Student: Here is a 79-residue minibinder and its target, the bacterial GntR-family transcriptional regulator YhcF.

Target: MILELTNDTPIYAQIAQAIEDNILKGIFKEEGVIPSTTEISVKFKINPATVAKGFNLLVDEGVIYKKRGVGMFVSTGSKNLLMEKRKDSFYKKYIVSLIEEAKRLDISTVDIINMIKKED

Starting binder: SEEEDIEEIAAILERVRELVEDGRWADARAAAEEYQRAVDPGADDSDGFFENPRVARKWQIFMQYVARIEAYEARQRAQ

The two are predicted to dock like this:
Amino acid sequence: MILELTNDTPIYAQIAQAIEDNILKGIFKEEGVIPSTTEISVKFKINPATVAKGFNLLVDEGVIYKKRGVGMFVSTGSKNLLMEKRKDSFYKKYIVSLIEEAKRLDISTVDIINMIKKED
Amino acid sequence: SEEEDIEEIAAILERVRELVEDGRWADARAAAEEYQRAVDPGADDSDGFFENPRVARKWQIFMQYVARIEAYEARQRAQ
């Protein structure tokens, strides 16, 4: 598992994001085991309660589940669920930021469209 | 109960301390893994177990022993 922490978002959210990324990449297989809360805590020097909060977000979304006495596992269908979540947020994360920066630089909508077509 | 849980993890942590001080590194690693399993909140620390100052302090002490175990293990890989 790769996790590179930054200072600009909550640590628990970064943990949840990293687990999602590993699921989307296929590193964590559906119905496969993922590292425990304390394994992540020890490896990355993160408070266990903070790691648990990140895991709790994913349990609440149905992305991972706890198998009593065994560990934490990737839910069946998680890859598709995560892809749909990312498509739903695509506008807010990428398009809004693009438009805001374009406004600051006086780049017109027509110019943006032409830039997109050039990279297509 | 929470008090019984704290007594249980305290006993494991004492074993980790003793094994590290005796230089029994493989046994110390095994005891450290036992501590991790015993305290693991999974995905829900809603009872605030790690907010308890006694538990938080024990985790800090535990991480100091983990650092000593890791230092030994790193030296073994370098040889």
């Amino acid at each position: 598992m790769i996790l590179e922490l930054t200072n600009d978002t909550p640590i628990y959210a970064q943990i949840a994001q990293a687990i999602e990324d590993n699921i989307l990449k296929g590193i964590f297989k559906e119905e496969g085991v993922i590292p425990s809360t304390t394994e992540i805590s020890v490896k990355f020097k993160i408070n266990p309660a903070t790691v648990a909060k990140g895991f709790n977000l994913l349990v609440d979304e149905g992305v991972i589940y706890k198998k009593r006495g065994v560990g934490m596992f990737v839910s069946t269908g998680s890859k598709n669920l995560l892809m749909e979540k990312r498509k739903d947020s695509f506008y807010k994360k990428y398009i809004v930021s693009l438009i805001e920066e374009a406004k600051r630089l006086d780049i017109s909508t027509v110019d943006i469209i032409n830039m997109i077509k050039k990279e297509d | 109960s929470e008090e019984e849980d704290i007594e249980e993890i305290a006993a494991i942590l004492e074993r980790v301390r003793e094994l590290v001080e005796d230089g029994r590194w493989a046994d110390a690693r095994a005891a450290a893994e036992e501590y991790q399993r015993a305290v693991d909140p999974g995905a829900d620390d809603s009872d605030g177990f790690f907010e308890n100052p006694r538990v938080a302090r024990k985790w800090q002490i535990f991480m100091q022993y983990v650092a000593r175990i890791e230092a030994y293990e790193a030296r073994q890989r370098a040889q």

How does it sit?

Tutor: Every structure and binding effect here is computed, not measured. On the binder's second helix, Gln36 and Asp40 meet the target around Thr38. Binder Phe50, in a loop, rests on target Pro48. From the third helix, Trp59 and Met63 cover target Val42 and its neighbors, while Glu70 pairs with target Lys45. Each mutant is compared with the current lead, initially this design.

Student: Binder Met63 lies against target Val42 and Lys45. What affinity change is expected for Met63 to Gln?

Tutor: A large decrease, with no reliable binding pose. Glutamine is similar in length but ends in a polar amide, probably a poor cover for the valine.

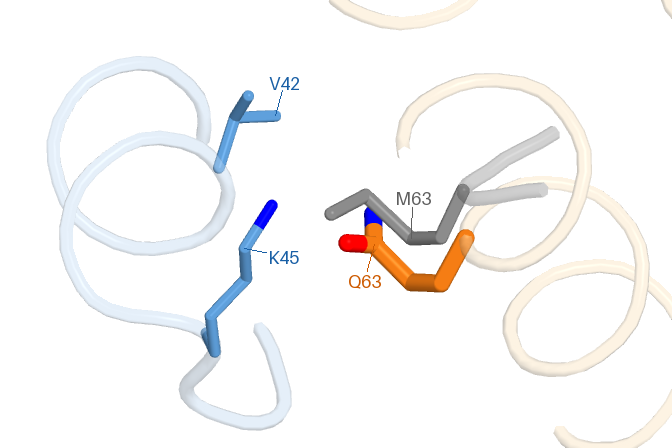
Met63 to Gln near target Val42 and Lys45, with the old side chain gray, the new one orange and target residues blue. Here and below, any dashes link polar atoms that lie close in one sampled model; a bond that most other predictions lack is treated as absent in the text.

Student: Binder Gln36 touches target Thr38 and Val42, with a backbone hydrogen bond to Thr38, and binder Phe50 touches Pro48. Do Gln36 to Leu and Phe50 to Leu together push affinity up or down?

Tutor: Down, by prediction. The binder's placement becomes uncertain, and this pair cannot tell us which change is responsible.

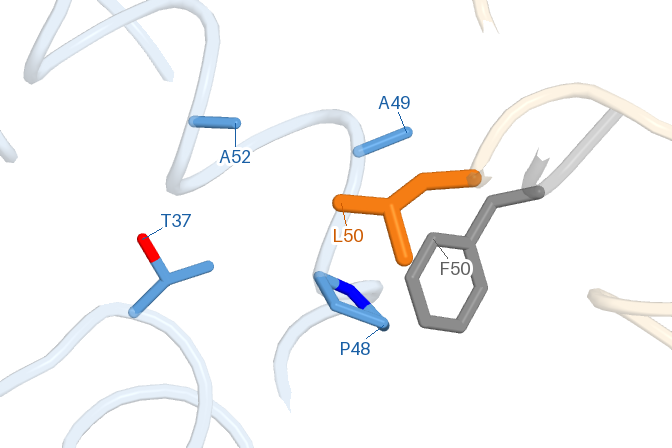
Phe50 to Leu, with target Thr37, Pro48, Ala49 and Ala52.

Student: Binder Ala43 touches target Phe55. Should I worry about Ala43 to Val combined with Gln36 to Lys, at the position beside target Thr38 and Val42?

Tutor: Yes, binding is predicted to worsen greatly, and no convincing pose emerges. Lysine brings charge next to a nonpolar side chain, and valine adds branched bulk that helices tend to dislike. Either could contribute.

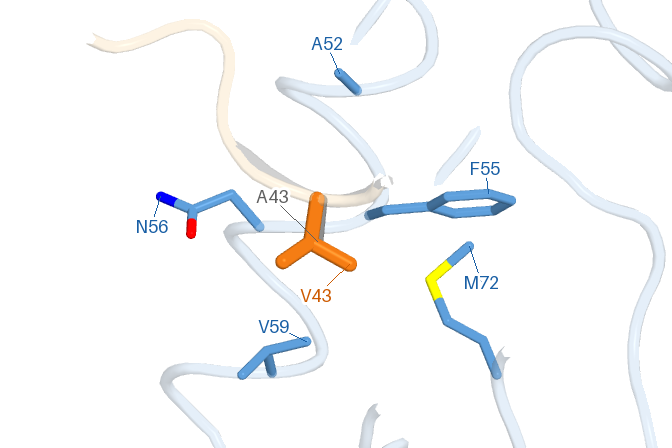
Ala43 to Val, with target Ala52, Phe55, Asn56, Val59 and Met72.

Student: What is the verdict on Glu70 to Asp, at the binder's salt bridge to target Lys45?

Tutor: Indifferent: no real change is predicted, so the lead stays. The shorter aspartate makes no lasting target contact, which suggests that the bridge adds little. Exposed charges are often nearly as well satisfied by water.

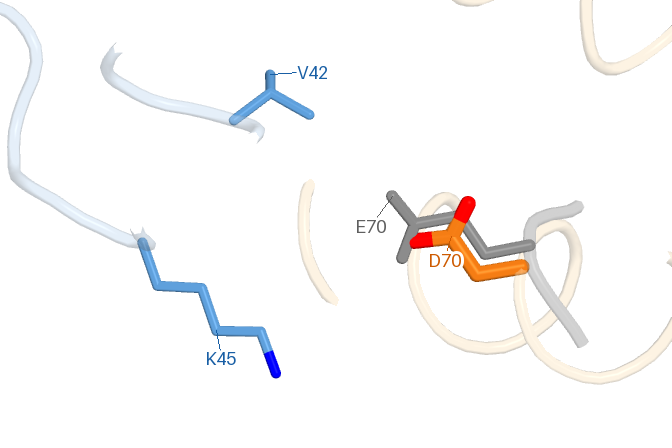
Glu70 to Asp, with target Val42 and Lys45.

Student: Binder Asp40 hydrogen-bonds to target Ser36 and Thr38, including the Thr38 backbone, and touches Thr37. What happens with Asp40 to Asn?

Tutor: Predicted binding decreases. Asparagine keeps only packing against Thr38, and the binder shifts: its Val39 reaches target Thr38 and its Phe50 reaches Ala52, while its Ala43 leaves Phe55. A carboxylate can accept hydrogen bonds on both oxygens, so it probably suits this cluster of donors better than an amide does.

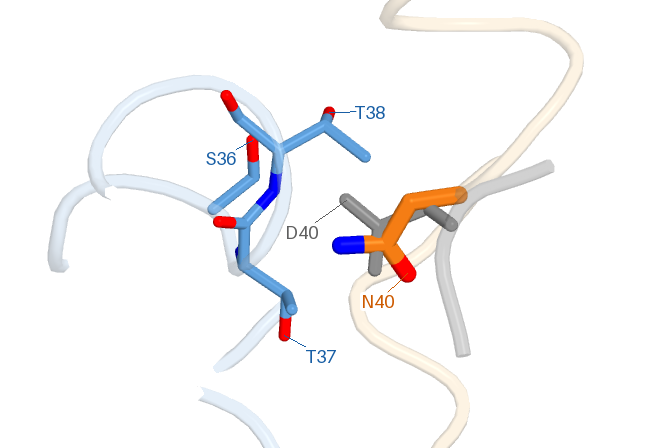
Asp40 to Asn, with target Ser36, Thr37 and Thr38.

Student: Binder Trp59 spans target Thr38, Ser41, Val42 and Pro48. How is affinity expected to respond to Trp59 to Val?

Tutor: With a large decrease, and no dependable pose. Valine is hydrophobic too, but presumably far too small to fill the space left by the indole ring.

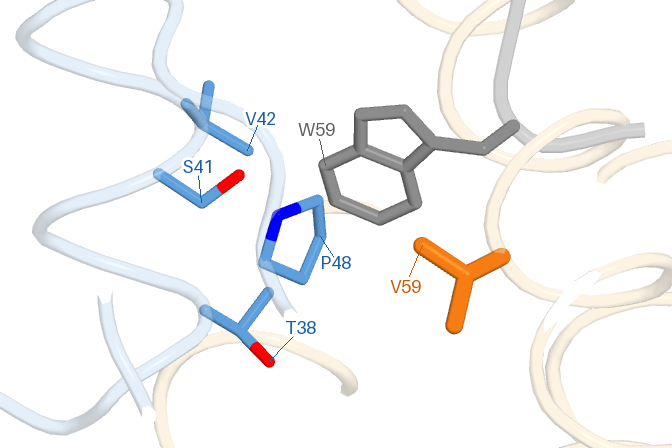
Trp59 to Val, with target Thr38, Ser41, Val42 and Pro48.

Student: Take Asp40 to Glu with Asp45 to Glu. The first sits on the target's Ser36 to Thr38 stretch, and the second only grazes target Ala49 and Ala52. Up or down?

Tutor: Neither direction, the prediction suggests, so neither change is kept. The pose shifts, with binder Glu40 hydrogen-bonding to the side chains and backbones of target Thr37 and Thr38, and binder Glu45 brushing Lys66. Binder Asp44 gains a salt bridge to target Arg68, among other new contacts, while those to target Phe55 and Ser41 go. Gains and losses may cancel, and keeping a carboxylate at 40 may be what makes the pair tolerable.

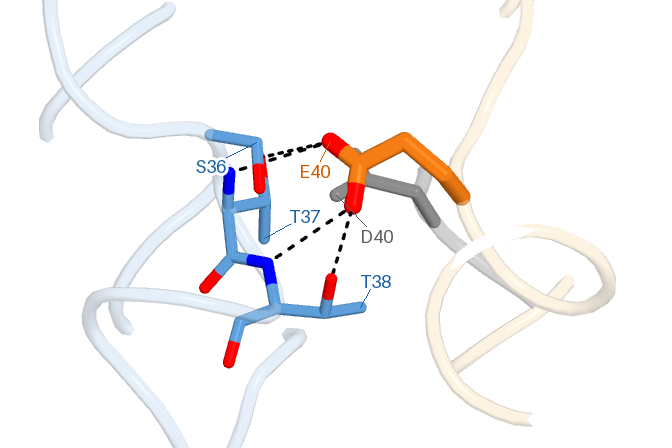
Asp40 to Glu, with target Ser36, Thr37 and Thr38.

Student: Is Phe50 to Leu with Met63 to Arg cause for concern? Those binder positions cover target Pro48, and Val42 and Lys45, respectively.

Tutor: Yes, much weaker binding is predicted, without a trustworthy pose. Arginine would put positive charge near Lys45 and remove a nonpolar partner for Val42. That fits the glutamine result at 63, though this pair does not isolate it.

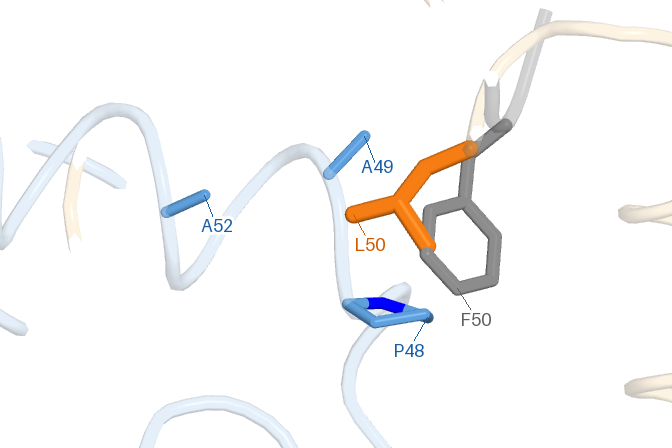
Phe50 to Leu, with target Pro48, Ala49 and Ala52.

Student: What is the verdict on Phe50 to Leu, over target Pro48, with Ala56 to Gln? Binder Ala56 has no consistent target contact.

Tutor: Favorable: much stronger predicted binding, and this mutant becomes the current lead. Binder Leu50 touches target Pro48 and Ala49, and binder Gln56 reaches a hydrogen bond with Asn47. Binder Val39 now meets target Thr38 and Trp59 hydrogen-bonds to Ser41, though Ala43 leaves Phe55. The two changes may jointly seat the binder better around Asn47 to Ala49, but their shares cannot be separated.

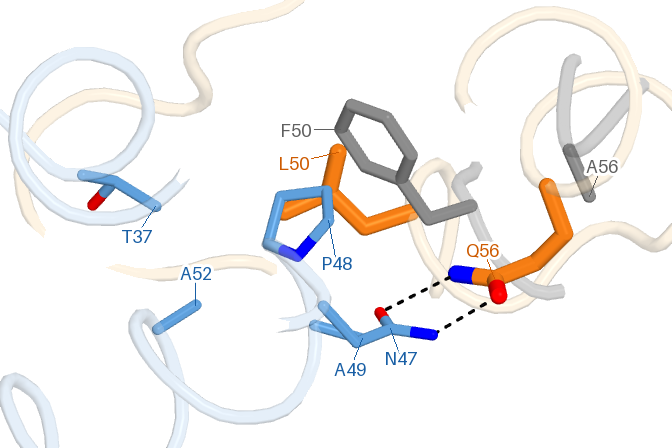
Phe50 to Leu and Ala56 to Gln, with target Thr37, Asn47, Pro48, Ala49 and Ala52.

Student: Binder Glu51 just brushes target Ala49, and binder Phe62 just brushes Val42. What happens with Glu51 to Lys plus Phe62 to Ala?

Tutor: Predicted binding falls sharply, and the pose is no longer well defined. Such light contacts don't explain that. The charge reversal or the missing ring might disturb the binder's own structure.

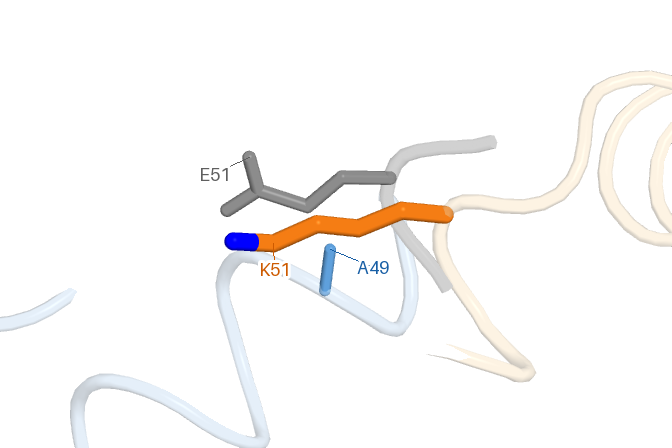
Glu51 to Lys, with target Ala49.

Student: What is expected from Gln36 to Leu alone? The binder's glutamine still lies on target Thr38 and Val42, with its backbone bond to Thr38.

Tutor: A decrease in predicted affinity. Leucine keeps those contacts, but binder Asp40 loses hydrogen bonds to the Thr37 backbone and to Thr38 on the target. Perhaps the branched side chain fits awkwardly and displaces its neighbor without adding a contact in return.

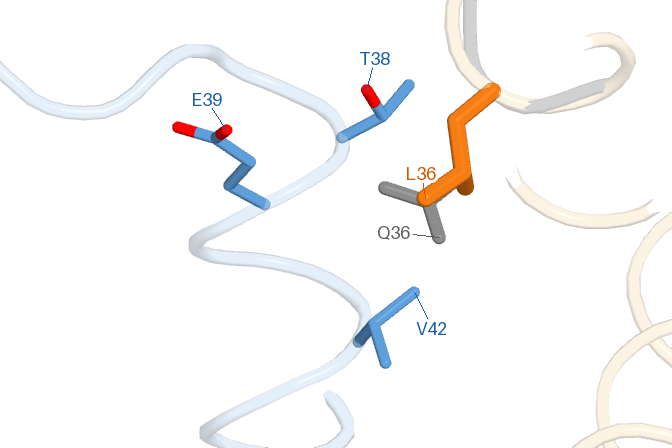
Gln36 to Leu, with target Thr38, Glu39 and Val42.

Student: Binder Gln56 hydrogen-bonds to target Asn47. Which way does Gln56 to Asp push affinity?

Tutor: Far down, according to the prediction. Aspartate still bonds to Asn47, so the contacts don't explain it. Its charge may be costly to bury, or its shorter reach may strain the fit.

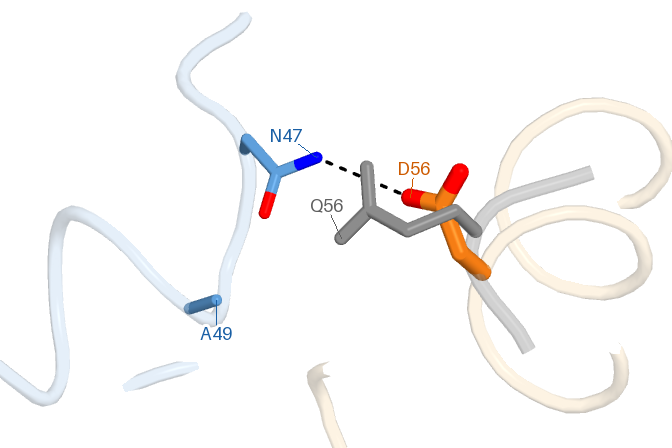
Gln56 to Asp, with target Asn47 and Ala49.

Student: In the current lead, binder Asp40 bonds to target Ser36, Thr38 and the backbones of Thr37 and Thr38. Should I worry about Asp40 to Asn here?

Tutor: Yes, binding is again predicted to worsen. Asparagine still touches Thr38, but its only hydrogen bond is to the Thr37 backbone. The same result in two backgrounds strengthens the case for a carboxylate.

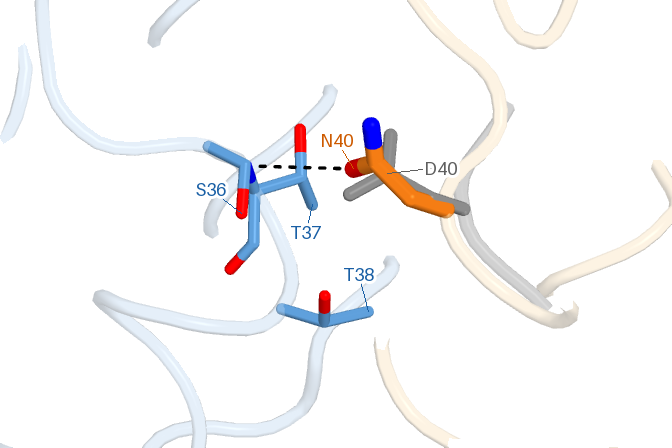
Asp40 to Asn in the current lead, with target Ser36, Thr37 and Thr38.

Student: Binder Val39 rests against target Thr38. What is the verdict on Val39 to Phe?

Tutor: Unfavorable: much weaker predicted binding. The ring touches Thr38 and also reaches Pro48, but binder Pro41 loses target Thr37 and binder Trp59 loses its hydrogen bond to Ser41. The extra bulk probably crowds the surface that Trp59 already occupies.

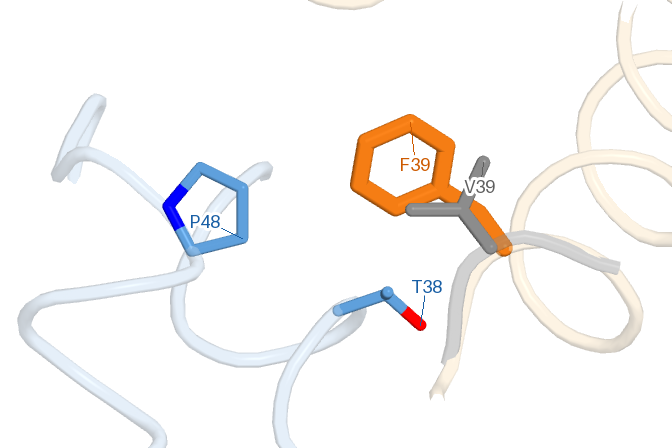
Val39 to Phe, with target Thr38 and Pro48.

Student: Suppose we make Phe62 to Gln alone, where the binder makes only glancing contact with target Val42. What happens?

Tutor: Predicted binding drops steeply, with no credible pose. Both mutants lacking this ring fare very poorly, so I infer that it supports the binder's fold or holds nearby interface side chains in place.

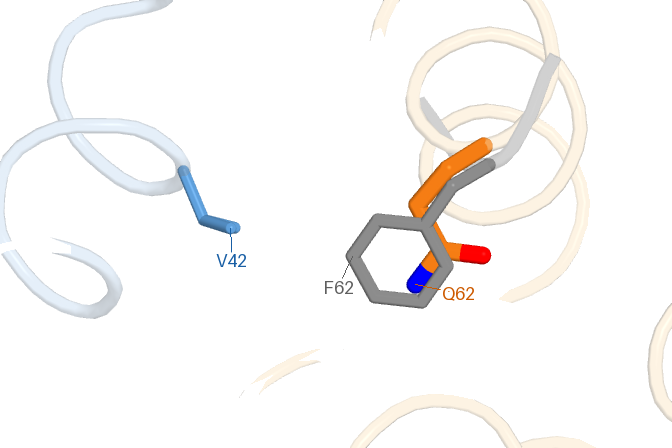
Phe62 to Gln, with target Val42.

Student: Back at binder Gln36, against target Thr38 and Val42, what affinity change is expected for Gln36 to Met?

Tutor: An increase, making this the current lead. Methionine keeps the backbone bond and both packing contacts, and adds target Glu39. Binder Ala43 also meets target Val59. Binder Asp40 loses some hydrogen bonds here too, so such losses cannot fully explain leucine's result. Methionine, unbranched like glutamine but less polar, may simply follow this surface better.

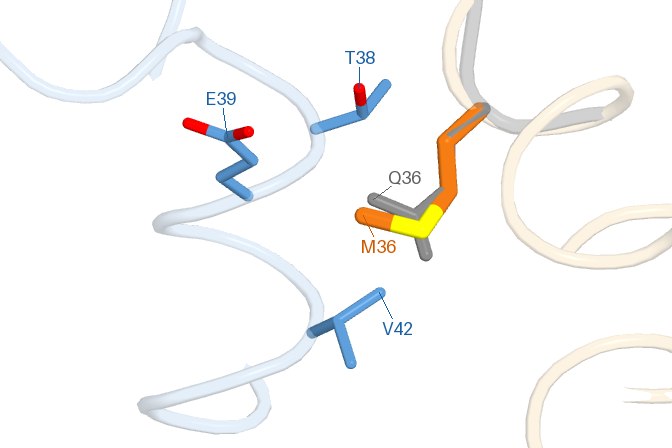
Gln36 to Met, with target Thr38, Glu39 and Val42.

Student: Binder Pro41 touches target Thr37 and makes a backbone hydrogen bond to Lys66. Does Pro41 to Glu move affinity up or down?

Tutor: Up, by prediction, and it becomes the current lead. Glutamate itself has no persistent target contact. Binder Gly42 loses its backbone bond to target Thr37, and binder Ala43 leaves Val59 and Met72, but binder Asp40 gains hydrogen bonds to Ser36 and to both the side chain and backbone of Thr38. Removing the rigid proline may let the backbone position Asp40 better.

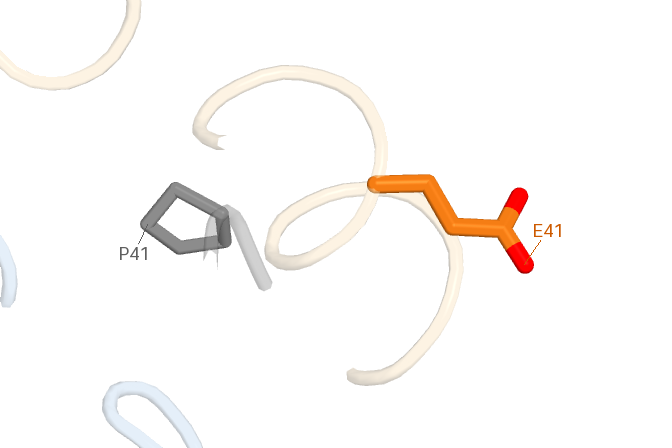
Pro41 to Glu, with the old binder laid onto the new pose and no target residue close enough to draw.

Student: Which design is best overall?

Tutor: That last one, carrying Gln36 to Met, Pro41 to Glu, Phe50 to Leu and Ala56 to Gln. It is predicted to bind far better than the start, with a confidently modelled interface.

Final binder: SEEEDIEEIAAILERVRELVEDGRWADARAAAEEYMRAVDEGADDSDGFLENPRVQRKWQIFMQYVARIEAYEARQRAQ

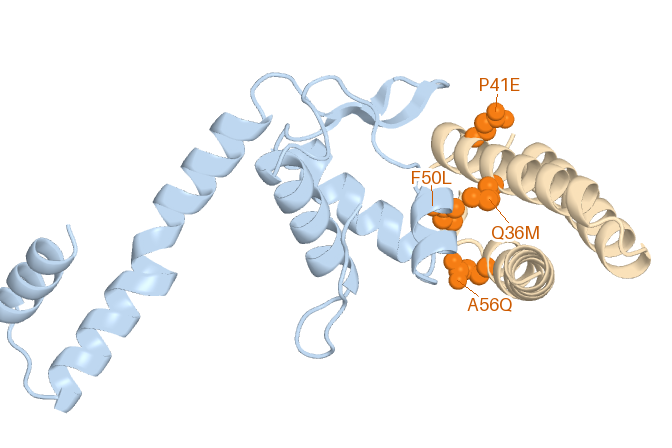
The whole final complex, with the target pale blue, the binder pale orange and the side chains that differ from the start as orange spheres.

Student: So what does this target want from a binder?

Tutor: The predictions favor nonpolar cover for the target's Thr38, Val42 and Pro48: a large ring at binder 59, methionines at 36 and 63, and a compact valine at 39. They favor a carboxylate at binder 40 facing target Ser36 and Thr38, with glutamate over proline at 41. Around target Asn47 to Ala49, they favor binder Leu50 and Gln56 as a pair. Binder Phe62 appears to matter despite its slight contact. In the final model, binder Asp44 pairs with target Lys66, a bridge no mutant tests directly, while binder Glu70's bridge to Lys45 seems dispensable.

They argue against shrinking Trp59, enlarging Val39 to an aromatic ring, polar replacements at 62 or 63, leucine at 36, asparagine at 40 and aspartate at 56.